# Shaping a nanobody against an acyl carrier protein

We begin with a nanobody sitting against the helices and neighbouring loops of its target, an acyl carrier protein from unclassified Flavobacteriales.

Here is the starting design: QVQLQESGGGLVQAGGSLRLSCAASGRTSKYYPMGWFRQAPGKEREFVAAITGNGRTTKYVDSVKGRFTISRDNSKNTVYLEMNSLKPEDTAVYYCGAEVYDYSGGGGKTNHIYWGQGTQVTVSS

And here is the target: MEGLFQQIQELMREVFENKQLIITNETSAKEIAEWNSLNHVLFIAAIEKKFNVSFTLDEMISFANVGDIVTCLKTKI

Structure prediction before any mutation:
């Protein structure tokens, strides 16, 4: 079983170059120093590439936490 | 604490190519995410492309996909934008930016984008 959540965690670790990251659905940018504006865009791009999906600009700016991203991703896969 | 210097702009005919460089100096113990932005007269600065610190993930605005390539050489602390099939609408001042993440002491943190001075790209029809 491949956990969608685990795959998102691995992508975040890769993009933010922080192998120690542990996330929950409530994890947001305010807890993670590496989660800045450019890394947000790059993290979303990594998800888009991994799952072959697209997020709209409105979706990208609406995400408050990892849970929002995962929920939105589920609607597209 | 990060200084950025763009180069490589100029005048080129439509369909031509240019390669922009952005050399970063200052704190070098970590490679930050970097991007290219552009601003045409009378318009807001717009995102063009970004690259992760390790260089493995990139993002482009739709209007440049397939024509522009962002890359980096961390041994030179330099980010590049290779621009091919240039169009008059690509005319703008191009800026590189580095977004340093910083947790200052006390009750606050700020994320800062450090900008270069910009380099002009002019594409004539």
């Amino acid at each position: 079983m491949e956990g969608l959540f685990q795959q998102i965690q691995e992508l975040m670790r890769e993009v933010f170059e922080n192998k120690q990251l542990i996330i929950t659905n409530e994890t947001s940018a305010k807890e993670i120093a590496e989660w800045n504006s450019l890394n947000h865009v790059l993290f979303i791009a990594a998800i888009e590439k991994k799952f072959n999906v697209s997020f709209t600009l409105d979706e990208m700016i609406s995400f408050a936490n990892v849970g929002d991203i995962v929920t939105c991703l589920k609607t597209k896969i | 604490q990060v200084q950025l210097q763009e180069s490589g702009g100029g005048l080129v005919q439509a369909g031509g190519s240019l390669r922009l460089s952005c050399a970063a100096s200052g704190r070098t113990s970590k490679y930050y995410p970097m991007g290219w932005f552009r601003q045409a007269p009378g318009k807001e600065r717009e995102f063009v492309a970004a690259i992760t610190g390790n260089g493995r993930t990139t993002k482009y605005v739709d209007s440049v996909k397939g024509r522009f390539t962002i890359s980096r050489d961390n041994s030179k602390n330099t980010v590049y934008l290779e621009m091919n099939s240039l169009k008059p609408e690509d005319t703008a001042v191009y800026y590189c930016g580095a977004e340093v993440y910083d947790y200052s002491g006390g009750g606050g943190k700020t994320n800062h984008i450090y900008w270069g001075q910009g380099t002009q790209v002019t594409v004539s029809s």

Every structure and outcome here comes from computation, with no affinity measured. Numbering runs sequentially along each chain, without an antibody scheme.

In the middle, the binder's Pro33 and Phe37 rest on target Leu38, while its Ala50, Thr52 and Thr57 gather around target Leu42. In CDR2, Arg56 and Lys59 form salt bridges with target Glu14 and Glu48. In CDR3, Glu99 hydrogen-bonds to the backbone of target Ser37 and Leu38, and Tyr101 and Tyr103 lie against the target loop around Ala33.

We compare each candidate with the baseline, the best design so far. Changes are always in the binder.

## The CDR3 edge and the CDR2 face

As a result of Y101L, predicted affinity decreases. Leucine touches target Ala33 and Glu34 just as the tyrosine does, so the contacts don't explain the loss. We keep the starting design.

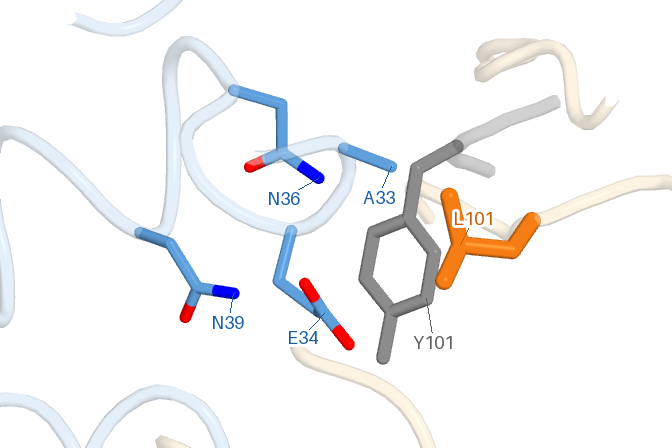
Y101L beside target Ala33 and Glu34, with the old side chain gray, the new one orange and target residues blue. Each close-up shows one of several predicted models, with close polar atoms joined by dashes; some don't hold up in repeat predictions, and the text doesn't count them.

The predicted binding verdict for K59Y: worsened. Lysine lays its chain along target Val41 and Ala45 and pairs its charge with Glu48. With tyrosine, the binder has no reliable placement. A neutral ring cannot make that salt bridge, which may be the cost, and Lys59 stays.

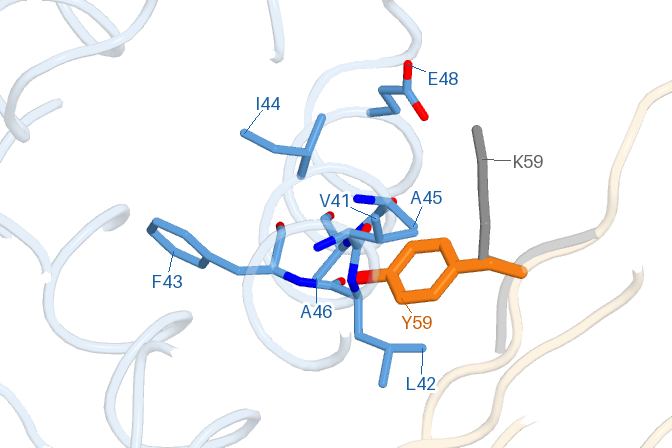
K59Y overlaid on the baseline pose, near target Val41, Ala45 and Glu48.

Computed for T52S/N54S: much tighter binding. Thr52 presses against target Val15 and Leu42, whereas serine only brushes them. Ser54 keeps the backbone hydrogen bond to target Glu17 but gives up asparagine's packing there, and binder Gly53 loses its own bond to Glu17. Smaller side chains perhaps let CDR2 settle more comfortably, though we can't credit either change alone. This becomes the baseline.

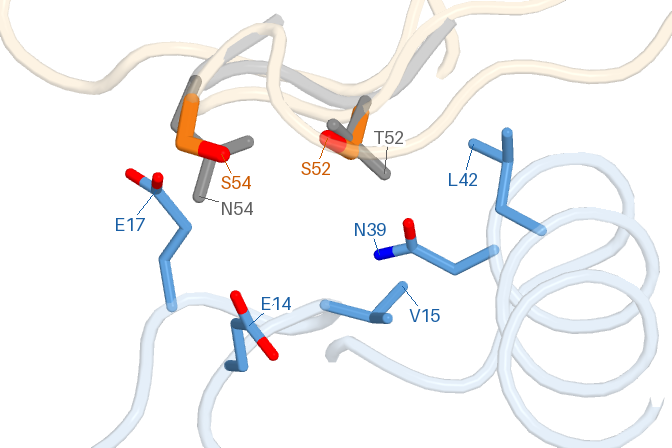
T52S/N54S with target Val15, Glu17 and Leu42.

## CDR3 and the start of the target helix

Carrying E99T/Y101R/N111Q, the binder is expected to attach far less firmly. In the baseline, Glu99 holds target Asn36, Ser37 and Leu38, Tyr101 covers target Ala33 and Glu34, and Asn111 leans on target Asn36. The candidate yields no trustworthy complex, so we can't trace the separate effects, and we set it aside.

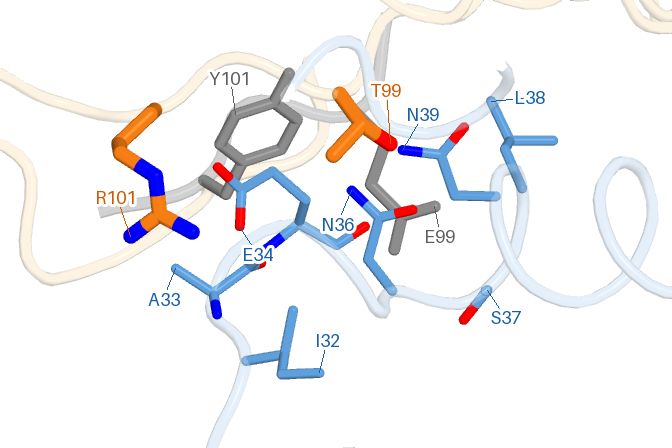
E99T/Y101R overlaid on the baseline pose, along target Ile32 to Asn39.

With S54Y/Y103H/K109F, predicted affinity drops sharply. Tyr54 keeps the backbone bond to target Glu17 and adds packing. His103 loses the tyrosine's hold on target Ala33 and Glu34, including a hydrogen bond to Glu34. Phe109 lies against target Trp35, Asn36, Ser37 and His40, but gives up lysine's bonds to the backbone of target Ile32 and Trp35.

Binder Gly53 and Gly108 also gain backbone bonds. The lost polar contacts may outweigh all these gains, and the baseline stands.

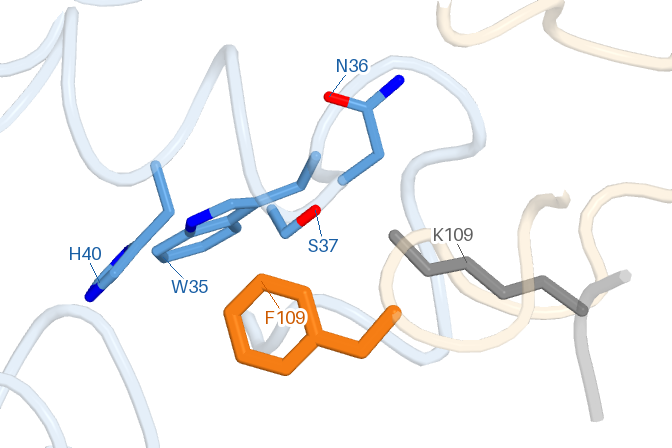
K109F near target Trp35, Asn36, Ser37 and His40, with the old binder laid onto the new pose.

For E99S, the modelled verdict is much worse binding, with no dependable pose. Look at what glutamate does: it reaches the backbone of target Ser37 and Leu38, where a helix begins. Backbone NH groups in a first helical turn lack partners within the helix and welcome an acceptor. Serine is probably too short to supply one, and we keep Glu99.

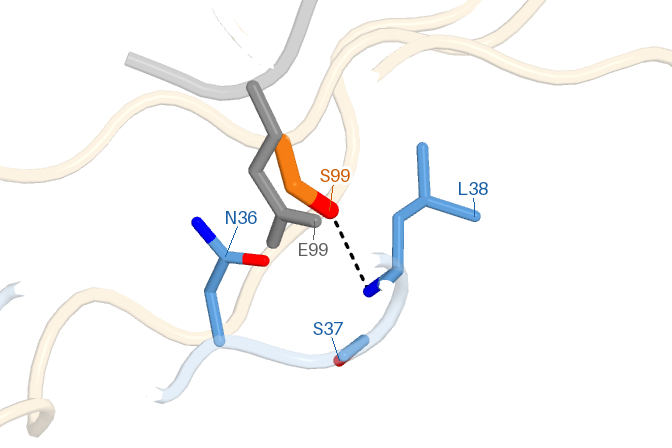
E99S beside target Asn36, Ser37 and Leu38.

For E99Q/Y101V/Y103R, the computation gives weaker binding. Gln99 still bonds to target Ser37 and the Leu38 backbone, and Val101 still touches target Ala33 and Glu34. Arg103 trades tyrosine's packing and hydrogen bond for a salt bridge with target Glu34. Elsewhere, binder Asn111 gains bonds to target Ser37, and Lys59 leaves target Val41. Losing the ring at 103 could matter, but that change isn't isolated. We don't adopt this candidate.

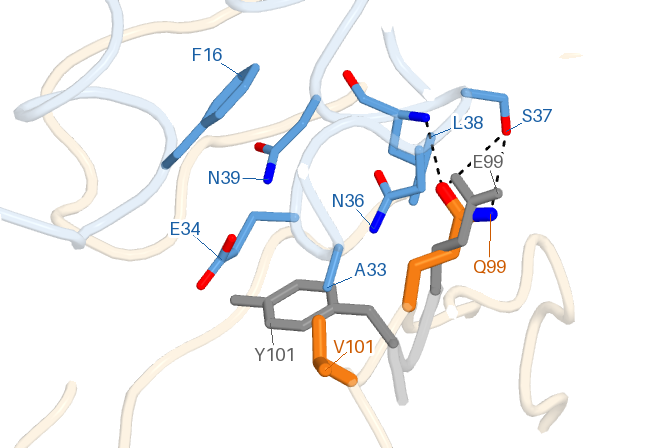
E99Q/Y101V with target Ala33, Glu34, Asn36, Ser37 and Leu38.

## The central patch and its rim

With S52I, we expect the binder to hold far less firmly. Serine just grazes target Val15 and Leu42, and with isoleucine no convincing arrangement emerges. Those hydrophobic neighbours might seem to invite a larger, greasy side chain, but the likelier reading is that there's no room. Ser52 stays.

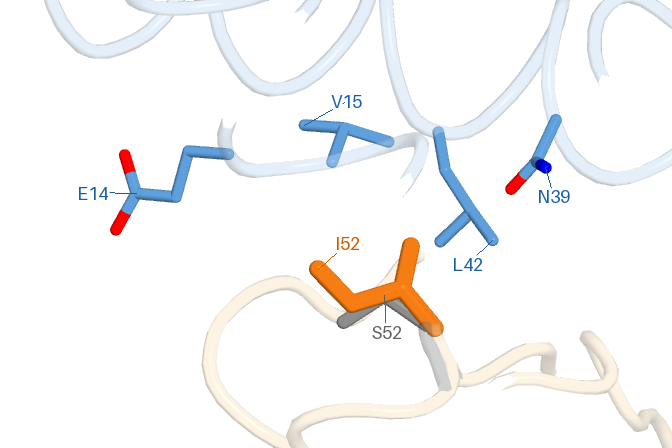
S52I overlaid on the baseline pose, near target Val15 and Leu42.

As a result of E99T, computed affinity falls steeply. Glutamate's bonds to the backbone of target Ser37 and Leu38 give way to an uncertain placement. Threonine, like serine, is polar but short, which again suggests that reach matters here. The baseline is unchanged.

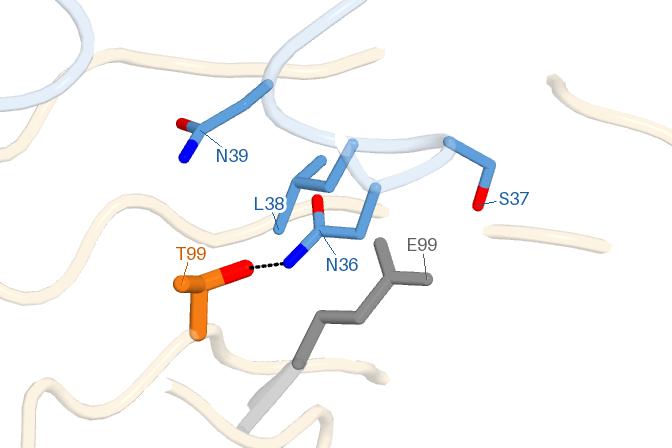
E99T beside target Asn36, Ser37, Leu38 and Asn39.

The verdict on R56L: predicted binding worsens. Arginine forms a salt bridge with target Glu14, which leucine hardly reaches. This acidic edge seems to prefer a long, positively charged partner, so Arg56 remains.

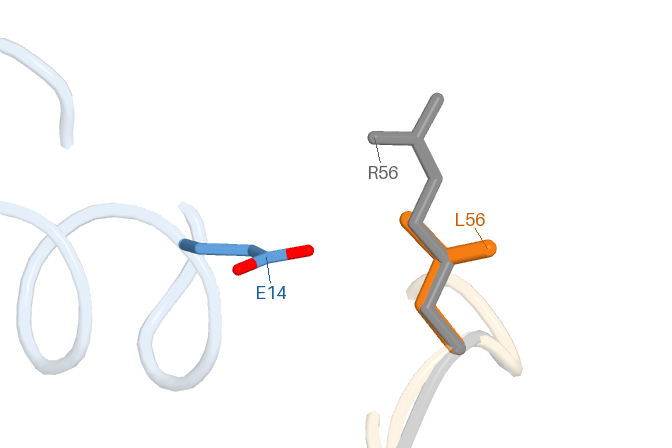
R56L next to target Glu14.

## Along the CDR3 loop

Computed for T110V: essentially unaltered binding. Neither threonine nor valine makes lasting contact with the target, which plausibly explains the indifference, although binder Lys59 slips off target Val41. We stay with the baseline.

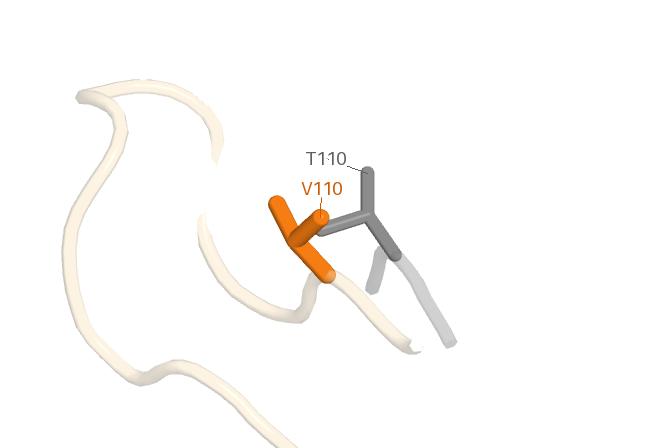
T110V, with no target residue close enough to be drawn.

Carrying G97E/E99Q/G107L, the binder is predicted to attach more firmly. Glu97, like the glycine, only skims target Leu38, and Leu107 loses a faint contact with target Lys30. Gln99 packs against target Asn36 and Leu38 and hydrogen-bonds to Ser37, backbone included. Binder Asn111 gains a bond to target Asn36, while Lys59 loses touch with target Val41.

Glutamine has glutamate's reach, which probably lets it fill the same role, but we can't say which change brings the gain. All three enter the baseline.

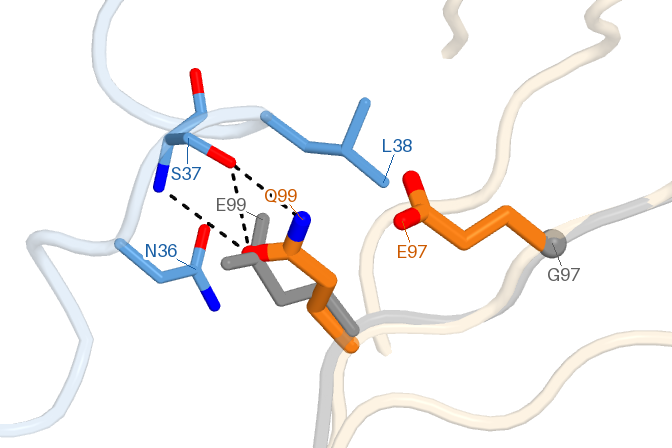
G97E/E99Q beside target Asn36, Ser37 and Leu38.

With Y101V, predicted affinity increases, and we carry it forward. Valine keeps tyrosine's contacts with target Ala33 and Glu34. Farther off, the binder's Lys30 gains a bond to the backbone of target Glu17, while Ser54 loses a bond to that residue.

A compact side chain may let the binder shift favourably. Remember, though, that leucine here is predicted to weaken the starting design, and valine appears in an earlier losing combination. Shape and surrounding sequence may both count.

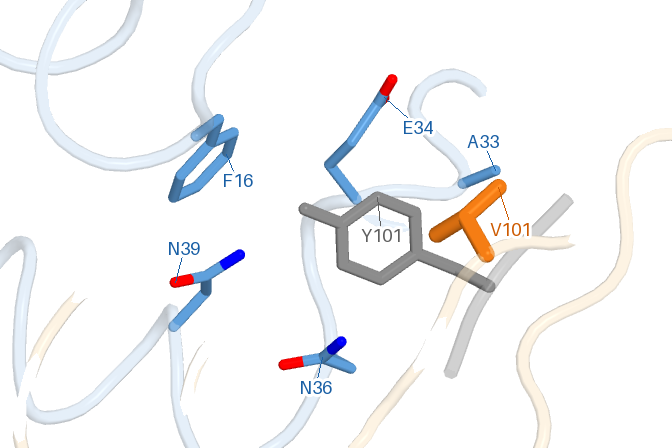
Y101V with target Phe16, Ala33, Glu34, Asn36 and Asn39.

## Around target Leu38 and Leu42

The modelled verdict for S52F/Q99H/N111L: binding is greatly worsened, and no clear pose remains. Phenylalanine adds bulk where serine sits by target Val15 and Leu42. Histidine alters the reach of the side chain bonding to target Ser37, and leucine cannot make asparagine's bond to target Asn36. Any of these could contribute, and we keep none.

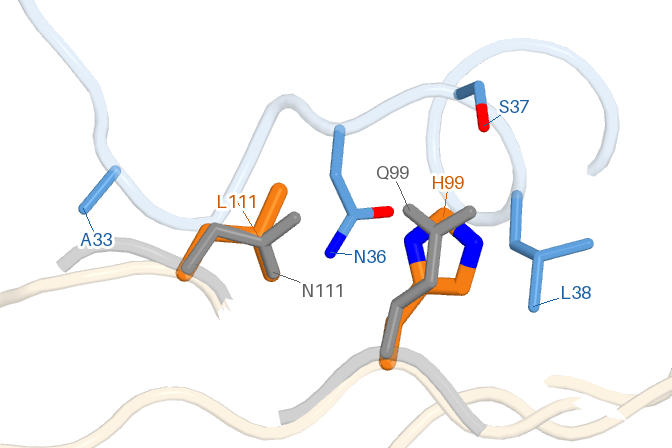
Q99H/N111L overlaid on the baseline pose, near target Asn36, Ser37 and Leu38.

For S52R/S54P/V101L, the computation gives far weaker binding and no settled complex. Arginine again puts bulk near target Val15 and Leu42. Ser54 bonds to target Glu14 and, through its backbone, to Glu17, whereas proline has neither a hydroxyl nor a backbone NH. Leucine enlarges the side chain facing target Ala33 and Glu34. We can't separate these possible causes, and the baseline holds.

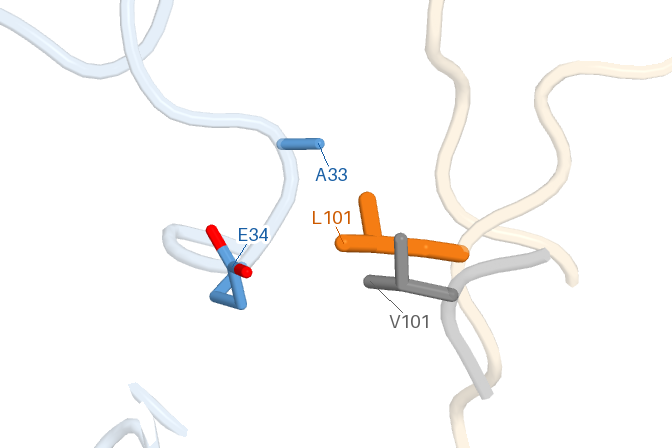
V101L overlaid on the baseline pose, beside target Ala33 and Glu34.

Carrying P33G/G35D/R56Y, the binder is expected to attach much less firmly, and its position is unresolved. In the baseline, Pro33 rests on target Leu38 and Asn39, Gly35 lies just within reach of that leucine, and Arg56 pairs with target Glu14. Plausibly the candidate removes packing, puts a charge beside a hydrophobic residue and breaks a salt bridge all at once. We leave it behind.

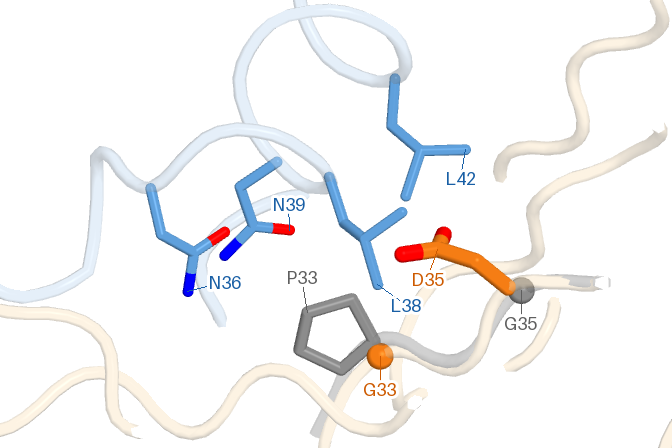
P33G/G35D overlaid on the baseline pose, near target Leu38, Asn39 and Leu42.

## The whole interface

The best design overall carries T52S/N54S/G97E/E99Q/Y101V/G107L. It is predicted to bind far better than the start, with a confidently modelled interface.

Here is its sequence: QVQLQESGGGLVQAGGSLRLSCAASGRTSKYYPMGWFRQAPGKEREFVAAISGSGRTTKYVDSVKGRFTISRDNSKNTVYLEMNSLKPEDTAVYYCEAQVVDYSGGLGKTNHIYWGQGTQVTVSS

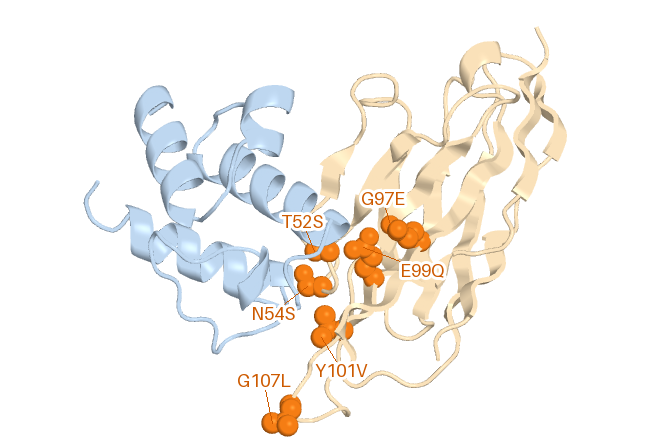
The final complex, with the target pale blue, the binder pale orange and side chains that differ from the start as orange spheres.

So what does this target want? The predictions favor a binder that covers target Leu38 with Pro33 and Phe37, and target Leu42 with Ala50 and Thr57. They favor positive charges at binder positions 56 and 59, facing target Glu14 and Glu48, and small serines at 52 and 54, taken as a pair.

In CDR3, they favor glutamine or glutamate at 99, long enough to reach the start of the target helix, and compact valine at 101 in the final setting. The best design also retains Tyr103, Lys109 and Asn111 along the target loop.

The things to avoid, on these predictions, are bulk at 52, a short side chain at 99, and neutral replacements for the salt-bridging residues at 56 and 59.